# Fitting a Nanobody to the Pilus Chaperone CsuC

The site considered here on CsuC, a chaperone of bacterial pilus assembly, poses a problem of mixed chemistry. Its strands and loops interleave nonpolar, polar and charged side chains, so a binder must cover the oily patches while compensating any polar groups it removes from water.

Target sequence: MKIFTKALFLSLFTLLPSAALCGQLTVSPLIMKMSPSQPNAAYKLKNGSSQDGFYQIQLFAWEQGDDGENRLLQQDDLIITPPVTLIPGNEEQLVRVIQKNPQPSDSEKSYRLVISEVPDTESDQGANLKVLLRMSLPLFVGTPEQNHTLSVSLQDGTLRIRNTGTAHARVSNAYWQAPNQDKKFAIQEGLVGYVLPGRELLLPIETVPAESTVASFSASINGTPFTLLVKDSPK

Starting nanobody: EVQLVESGGGLVQPGRSLTLSCAASGFTVSDNLMGWYRQAPGKQRELVAAIQGDRTAYADSVKGRFTISRDNAKNSIYLQMNSLRPEDTALYYCAAFDQSRDSDYWGQGTQVTVSS

Computed backbone of the complex, before any changes:
Amino acid sequence: MKIFTKALFLSLFTLLPSAALCGQLTVSPLIMKMSPSQPNAAYKLKNGSSQDGFYQIQLFAWEQGDDGENRLLQQDDLIITPPVTLIPGNEEQLVRVIQKNPQPSDSEKSYRLVISEVPDTESDQGANLKVLLRMSLPLFVGTPEQNHTLSVSLQDGTLRIRNTGTAHARVSNAYWQAPNQDKKFAIQEGLVGYVLPGRELLLPIETVPAESTVASFSASINGTPFTLLVKDSPK
Amino acid sequence: EVQLVESGGGLVQPGRSLTLSCAASGFTVSDNLMGWYRQAPGKQRELVAAIQGDRTAYADSVKGRFTISRDNAKNSIYLQMNSLRPEDTALYYCAAFDQSRDSDYWGQGTQVTVSS
């Protein structure tokens, strides 16, 4: 008579912590750059899920407030087509951007493409825990002659990164250093933020060691490493 | 030439119902994406409902109150609007999205006013 051994069933639950981009929509490019001389562009939207999805596509003017707060404003410069689409599972859709009256401007113009999943009526009844997709992607209209011009000051433990140039600065992988020291004090790995023309980004920094001073700020600016001397706070 | 002609707008009291119609010519509604949009005074045009094939989608503000439908024989779409509210007051547009030609078509709109 064989004795049945008690089998311990160990269930390994693998929890996927991210729910930020449910629906598996892939958009290319993630950052769109246009010029007045190239007034048409296209996004490719790929539905990487097996289920069909309705998507609303909107295009807003992008402004930054004095505290770096982003605002999305209605605009009449650009046309987006189609403004709504059904993308079948594992299929693609082109979305076109057209400048109505392409004209040069003194500074680069900034916009956000917003792609939102529109709920299907069939999901209305189920107590479904469906997380609807929303993406907000930068779009810039400018010329190669438009550039960022950054300066950095420190006030009350906050770095102030001012852009007096005519194009945006995408700031990533930020750190500071003391005078004549190799040690890097990380501020933020990855994307820190954007500084639009005429605007400023505020970066609170962690406690500065009492014997140290903040001499330089370093970051990747639009994918290129930069080091900036930190100035006394201007009035 | 594609033409979309809306009809059925009007003045109604809150809580009442209204049916909008959109007749299409030069464009086949049966397998194409169609939608209803609205624009209130001083606001941008916004999606209300969309239909393609047997699939429908609705803005959150109208879900459960509005129903989009299609009649292929009449080459038309409809918007049944129930339980109307003052905030539903807008100019309502029919739209057609011809993906084979990358072309969007819009009607001239029909006014819906919900007022006590």

Each design mutates the current lead, the best variant so far, beginning with this nanobody. All structures, and all gains, losses and ties, are computational estimates rather than measurements. Numbering is sequential along each chain and follows no antibody scheme.

## 1. Leu33 to Arg and Arg55 to Gln

In the binder's CDR1, Leu33 rests against target Val84 and Thr85. In CDR2, Arg55 forms salt bridges with target Asp52 and Asp120 and lies against Phe54. Placed in the current lead, these mutations are predicted to be highly unfavorable to binding. No reliable complex emerges; lost salt bridges, a new charge at position 33, or both could be responsible.

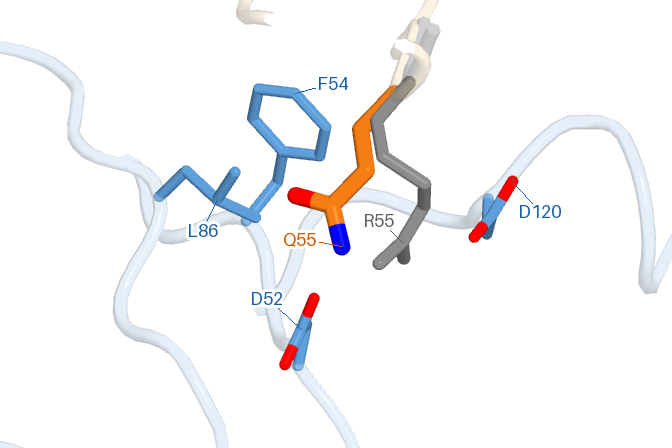
Arg55 to Gln, overlaid on the earlier pose, with the old side chain gray, the new one orange, and target Asp52, Phe54, Leu86 and Asp120 blue. These views use one predicted model apiece and draw its polar contacts as dashes; the text counts only contacts that most of the models share.

## 2. Gln52 to Met and Gln99 to Tyr

Binder Gln52 grazes target Leu86, while Gln99 in CDR3 hydrogen-bonds to target Thr85. In predicted binding, this pair makes the nanobody far inferior to the current lead. Its placement becomes uncertain, leaving no contacts to show which mutation is at fault.

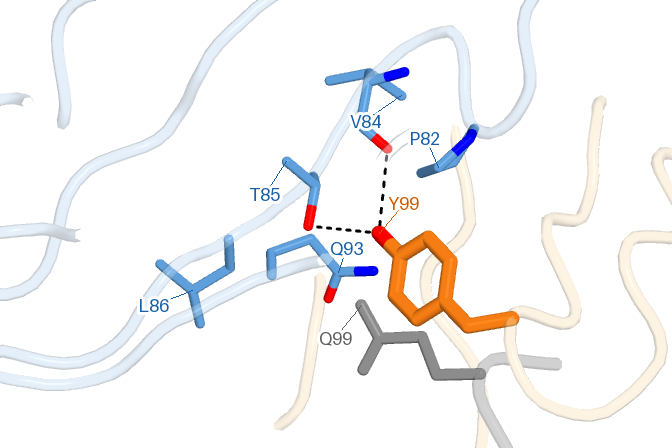
Gln99 to Tyr, near target Pro82, Thr85 and Gln93.

## 3. Arg55 to Glu and Thr56 to Leu

Binder Arg55 pairs with the two target aspartates, and its neighbor Thr56 hydrogen-bonds to target Thr121. With both mutations in place, CsuC is expected to be engaged far worse than by the current lead. No convincing binding mode is found. Glutamate probably repels the aspartates, and leucine lacks threonine's hydroxyl, but their effects cannot be separated.

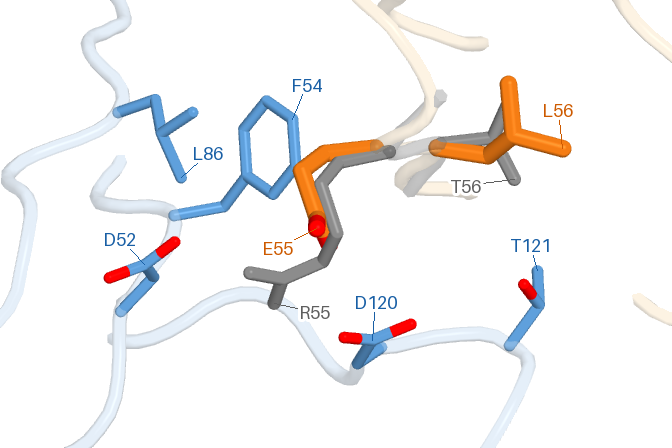
Arg55 to Glu and Thr56 to Leu, overlaid on the earlier pose beside target Asp52, Phe54, Asp120 and Thr121.

## 4. Arg55 to Lys and Gln99 to Thr

This design alters both the salt-bridging arginine and the glutamine bonded to target Thr85. The combination seems inconsequential for computed binding, and the lead stands. Binder Lys55 keeps the bridge to target Asp52 and touches Phe54 and Leu86, but loses Asp120. Binder Thr99 meets target Pro82. Retaining the positive charge probably preserves the interface, although a tie can conceal opposing effects.

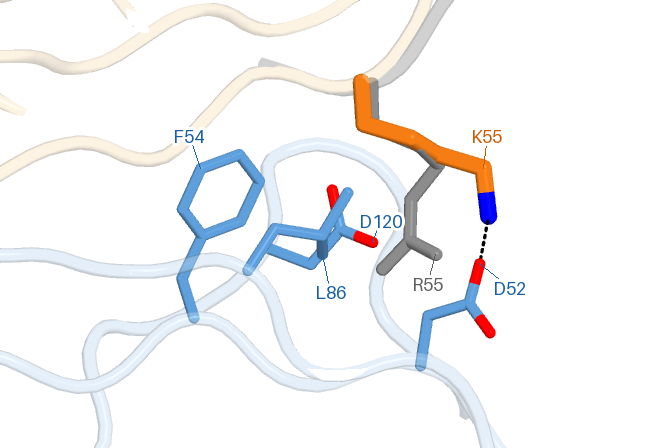
Arg55 to Lys, among target Asp52, Phe54, Leu86 and Asp120.

## 5. Phe97 to Tyr

Phe97 in CDR3 sits against target Pro83 and Val84. For modelled binding, tyrosine makes the nanobody greatly inferior to the current lead. One added hydroxyl leaves no dependable pose, suggesting that this nonpolar contact offers it neither room nor a hydrogen-bond partner.

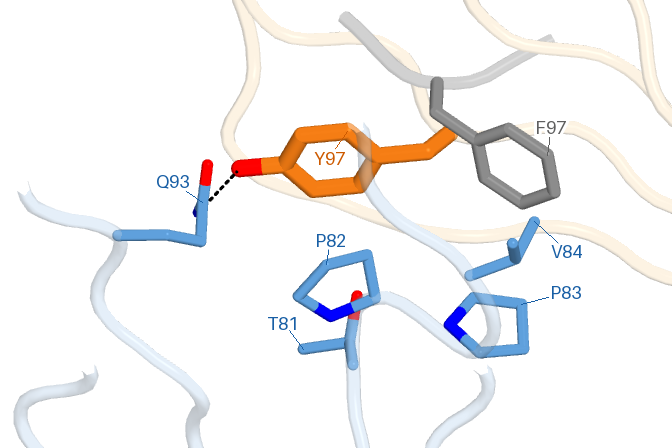
Phe97 to Tyr, beside target Pro82, Pro83 and Val84.

## 6. Arg55 to Asp

Here the arginine bridging target Asp52 and Asp120 changes alone. With aspartate in place, predicted engagement is far poorer than in the current lead. The binder cannot be placed reliably. This isolates the importance of position 55, where attraction has presumably turned into repulsion.

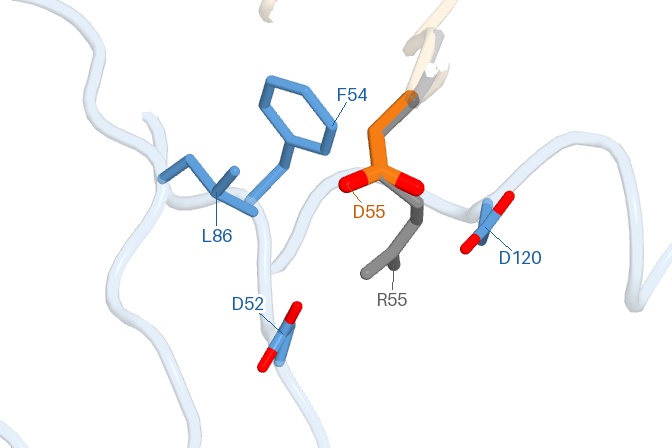
Arg55 to Asp, overlaid on the earlier pose near target Asp52, Phe54 and Asp120.

## 7. Gln99 to His

Binder Gln99 offers a hydrogen bond to target Thr85. Histidine appears to make little difference to predicted binding, and the current lead is retained. His99 leans on target Pro82 and Thr85 without that bond, so packing can apparently substitute for it.

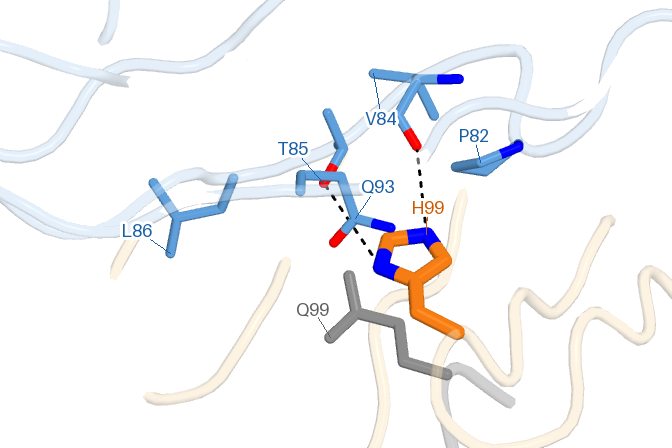
Gln99 to His, near target Pro82, Thr85 and Gln93.

## 8. Arg55 to Phe and Phe97 to Ser

In the binder, Arg55 serves the target's acidic pair, and Phe97 covers target Pro83 and Val84. In expected binding, replacing both leaves the nanobody far behind the current lead. No credible complex forms. Phenylalanine cannot make salt bridges and serine buries little surface, so either loss might suffice.

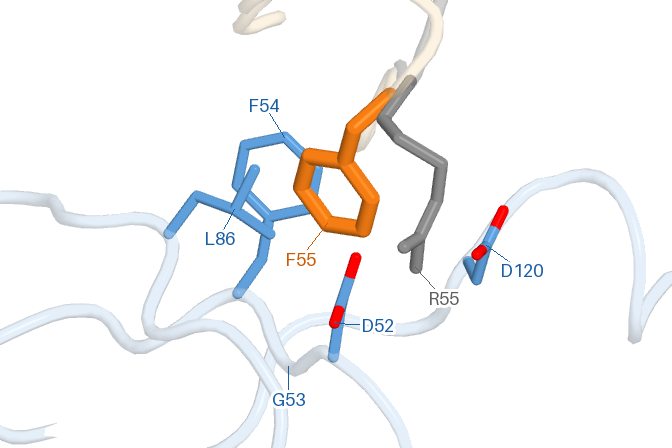
Arg55 to Phe, overlaid on the earlier pose with target Asp52, Phe54, Leu86 and Asp120.

## 9. Ala57 to Met and Tyr58 to Thr

In CDR2, Ala57 tucks against target Phe54 and Val118, and Tyr58 rests on target Thr121. With these mutations in place, CsuC is predicted to be engaged much worse than by the current lead. The binding mode becomes unclear. Methionine may overfill a space suited to alanine, or the loss of the tyrosine ring may matter.

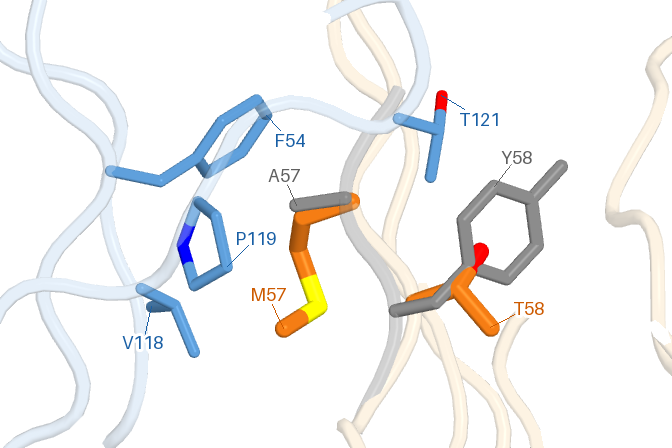
Ala57 to Met and Tyr58 to Thr, beside target Phe54, Val118, Pro119 and Thr121.

## 10. Asp102 to Tyr

Asp102 in CDR3 lies against target Arg96 and forms a salt bridge with it. Placed in the current lead, tyrosine seems favorable to computed binding, and this design becomes the lead. Tyr102 gives up the bridge but contacts both target Leu94 and Arg96. Covering the leucine and the arginine's flank with a ring is probably worth more here than the ion pair.

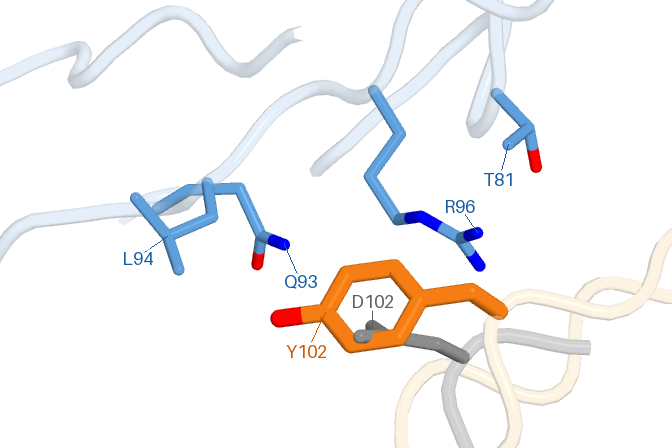
Asp102 to Tyr, with target Thr81, Gln93, Leu94 and Arg96.

## 11. Thr56 to Tyr

Binder Thr56 hydrogen-bonds to target Thr121 through both backbone and side chain. In predicted binding, tyrosine makes the nanobody inferior to the current lead, so threonine stays. Tyr56 loses both bonds and only brushes target Phe54, Asp120 and Thr121. Its hydroxyl presumably lies too far from the backbone to replace threonine's.

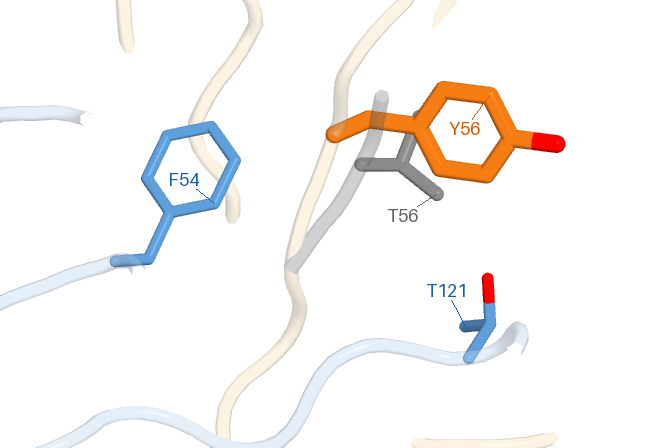
Thr56 to Tyr, near target Phe54 and Thr121.

## 12. Gln99 to Thr

Binder Gln99 still hydrogen-bonds to target Thr85. With threonine in place, CsuC is expected to be engaged better than by the current lead, and the mutation is carried forward with Tyr102. Thr99 trades the bond for contact with target Pro82, which may suit a short, branched side chain. The same mutation was part of a tie in design 4, where Lys55 may have offset it or Asp102 may have changed its setting.

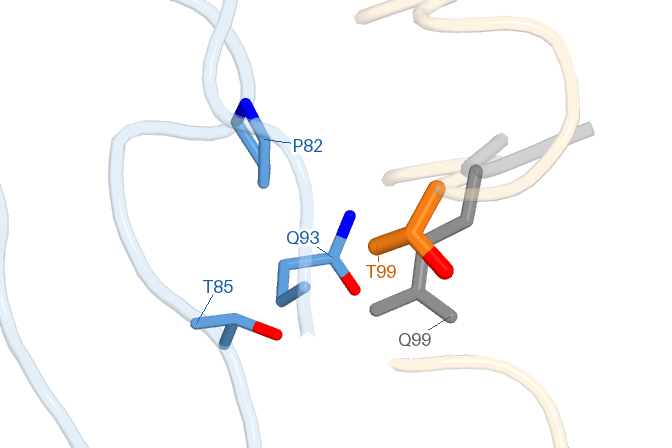
Gln99 to Thr, beside target Pro82, Thr85 and Gln93.

## 13. Tyr102 to Pro

Binder Tyr102 now spans target Thr81, Pro82, Leu94 and Arg96. In the current lead, proline appears strongly unfavorable to modelled binding. No trustworthy arrangement remains, probably because proline removes the broad aromatic surface and also constrains the CDR3 backbone.

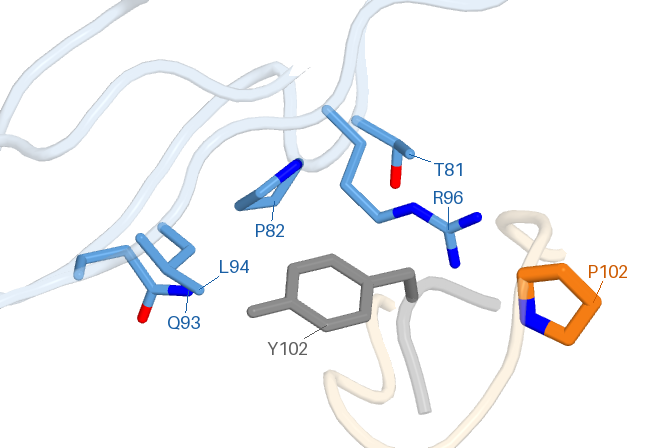
Tyr102 to Pro, overlaid on the earlier pose among target Thr81, Pro82, Leu94 and Arg96.

## 14. Asn32 to Tyr and Tyr102 to Phe

Asn32 in CDR1 has no consistent contact with CsuC, whereas binder Tyr102 covers target Thr81, Pro82, Leu94 and Arg96. In computed binding, the pair makes the nanobody superior to the current lead, and both mutations are kept. Phe102 touches the same residues, so the hydroxyl seems dispensable, and Tyr32 gains no lasting partner on the target. The contacts do not explain the improvement, and neither mutation can be credited alone.

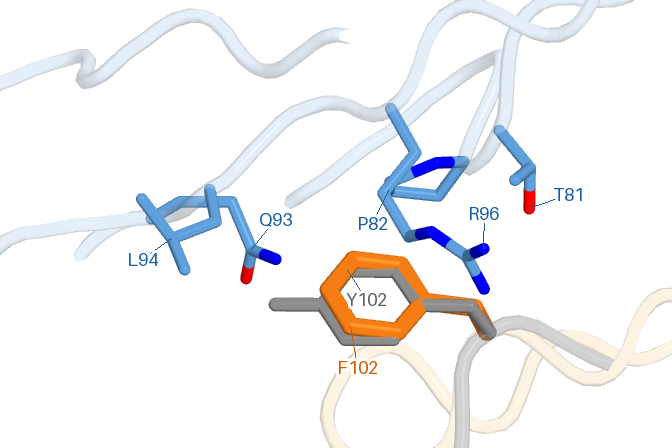
Tyr102 to Phe, with target Thr81, Pro82, Leu94 and Arg96.

## 15. Leu33 to Lys

Binder Leu33 nestles against target Phe54, Val84 and Thr85. With lysine in place, predicted engagement is poorer than in the current lead, which stands. Lys33 touches target Pro82 and Thr85 and hydrogen-bonds to Thr85 and Gln93, but leaves Phe54 and Val84. Elsewhere in the binder, Ala50 and Gln52 gain contacts, while Thr99 loses a backbone hydrogen bond to target Gln93 and Phe102 parts from target Pro82. The new interactions apparently fail to repay these losses and the cost of burying a charge.

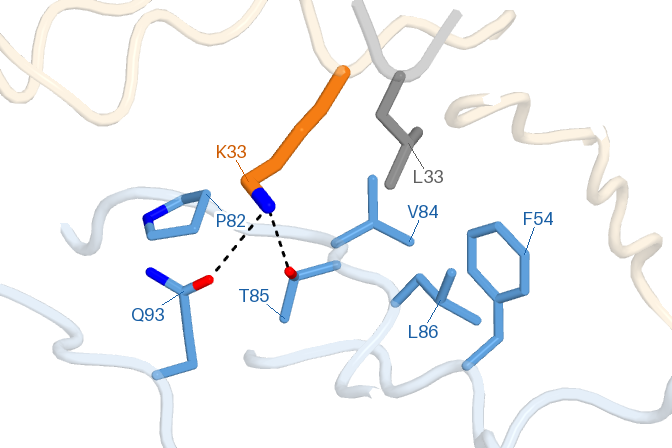
Leu33 to Lys, among target Phe54, Pro82, Val84, Thr85 and Gln93.

## The resulting nanobody and its site

Design 14 is the best overall and is predicted to bind far better than the starting nanobody. It differs by Asn32 to Tyr, Gln99 to Thr and Asp102 to Phe.

Final nanobody: EVQLVESGGGLVQPGRSLTLSCAASGFTVSDYLMGWYRQAPGKQRELVAAIQGDRTAYADSVKGRFTISRDNAKNSIYLQMNSLRPEDTALYYCAAFDTSRFSDYWGQGTQVTVSS

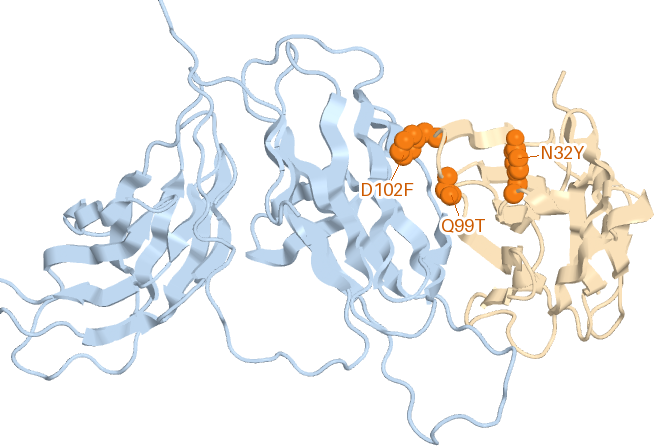
The final complex, with CsuC pale blue, the nanobody pale orange, and its changed side chains, Tyr32, Thr99 and Phe102, as orange spheres.

In CDR2, the predictions favor a positive side chain at position 55, where arginine reaches both target Asp52 and Asp120. They prefer threonine to tyrosine at 56, and the lead keeps a small alanine at 57 against target Phe54 and Val118.

Along the target's strands, they favor mainly nonpolar packing. Binder Leu33 covers target Phe54 and Val84, binder Phe97 meets target Pro83 and Val84, a compact threonine at 99 rests on target Pro82, and an aromatic ring at 102 lies over target Leu94 and Arg96. The predictions argue against an acid at 55, a positive charge at 33, a hydroxyl on the ring at 97 and proline at 102.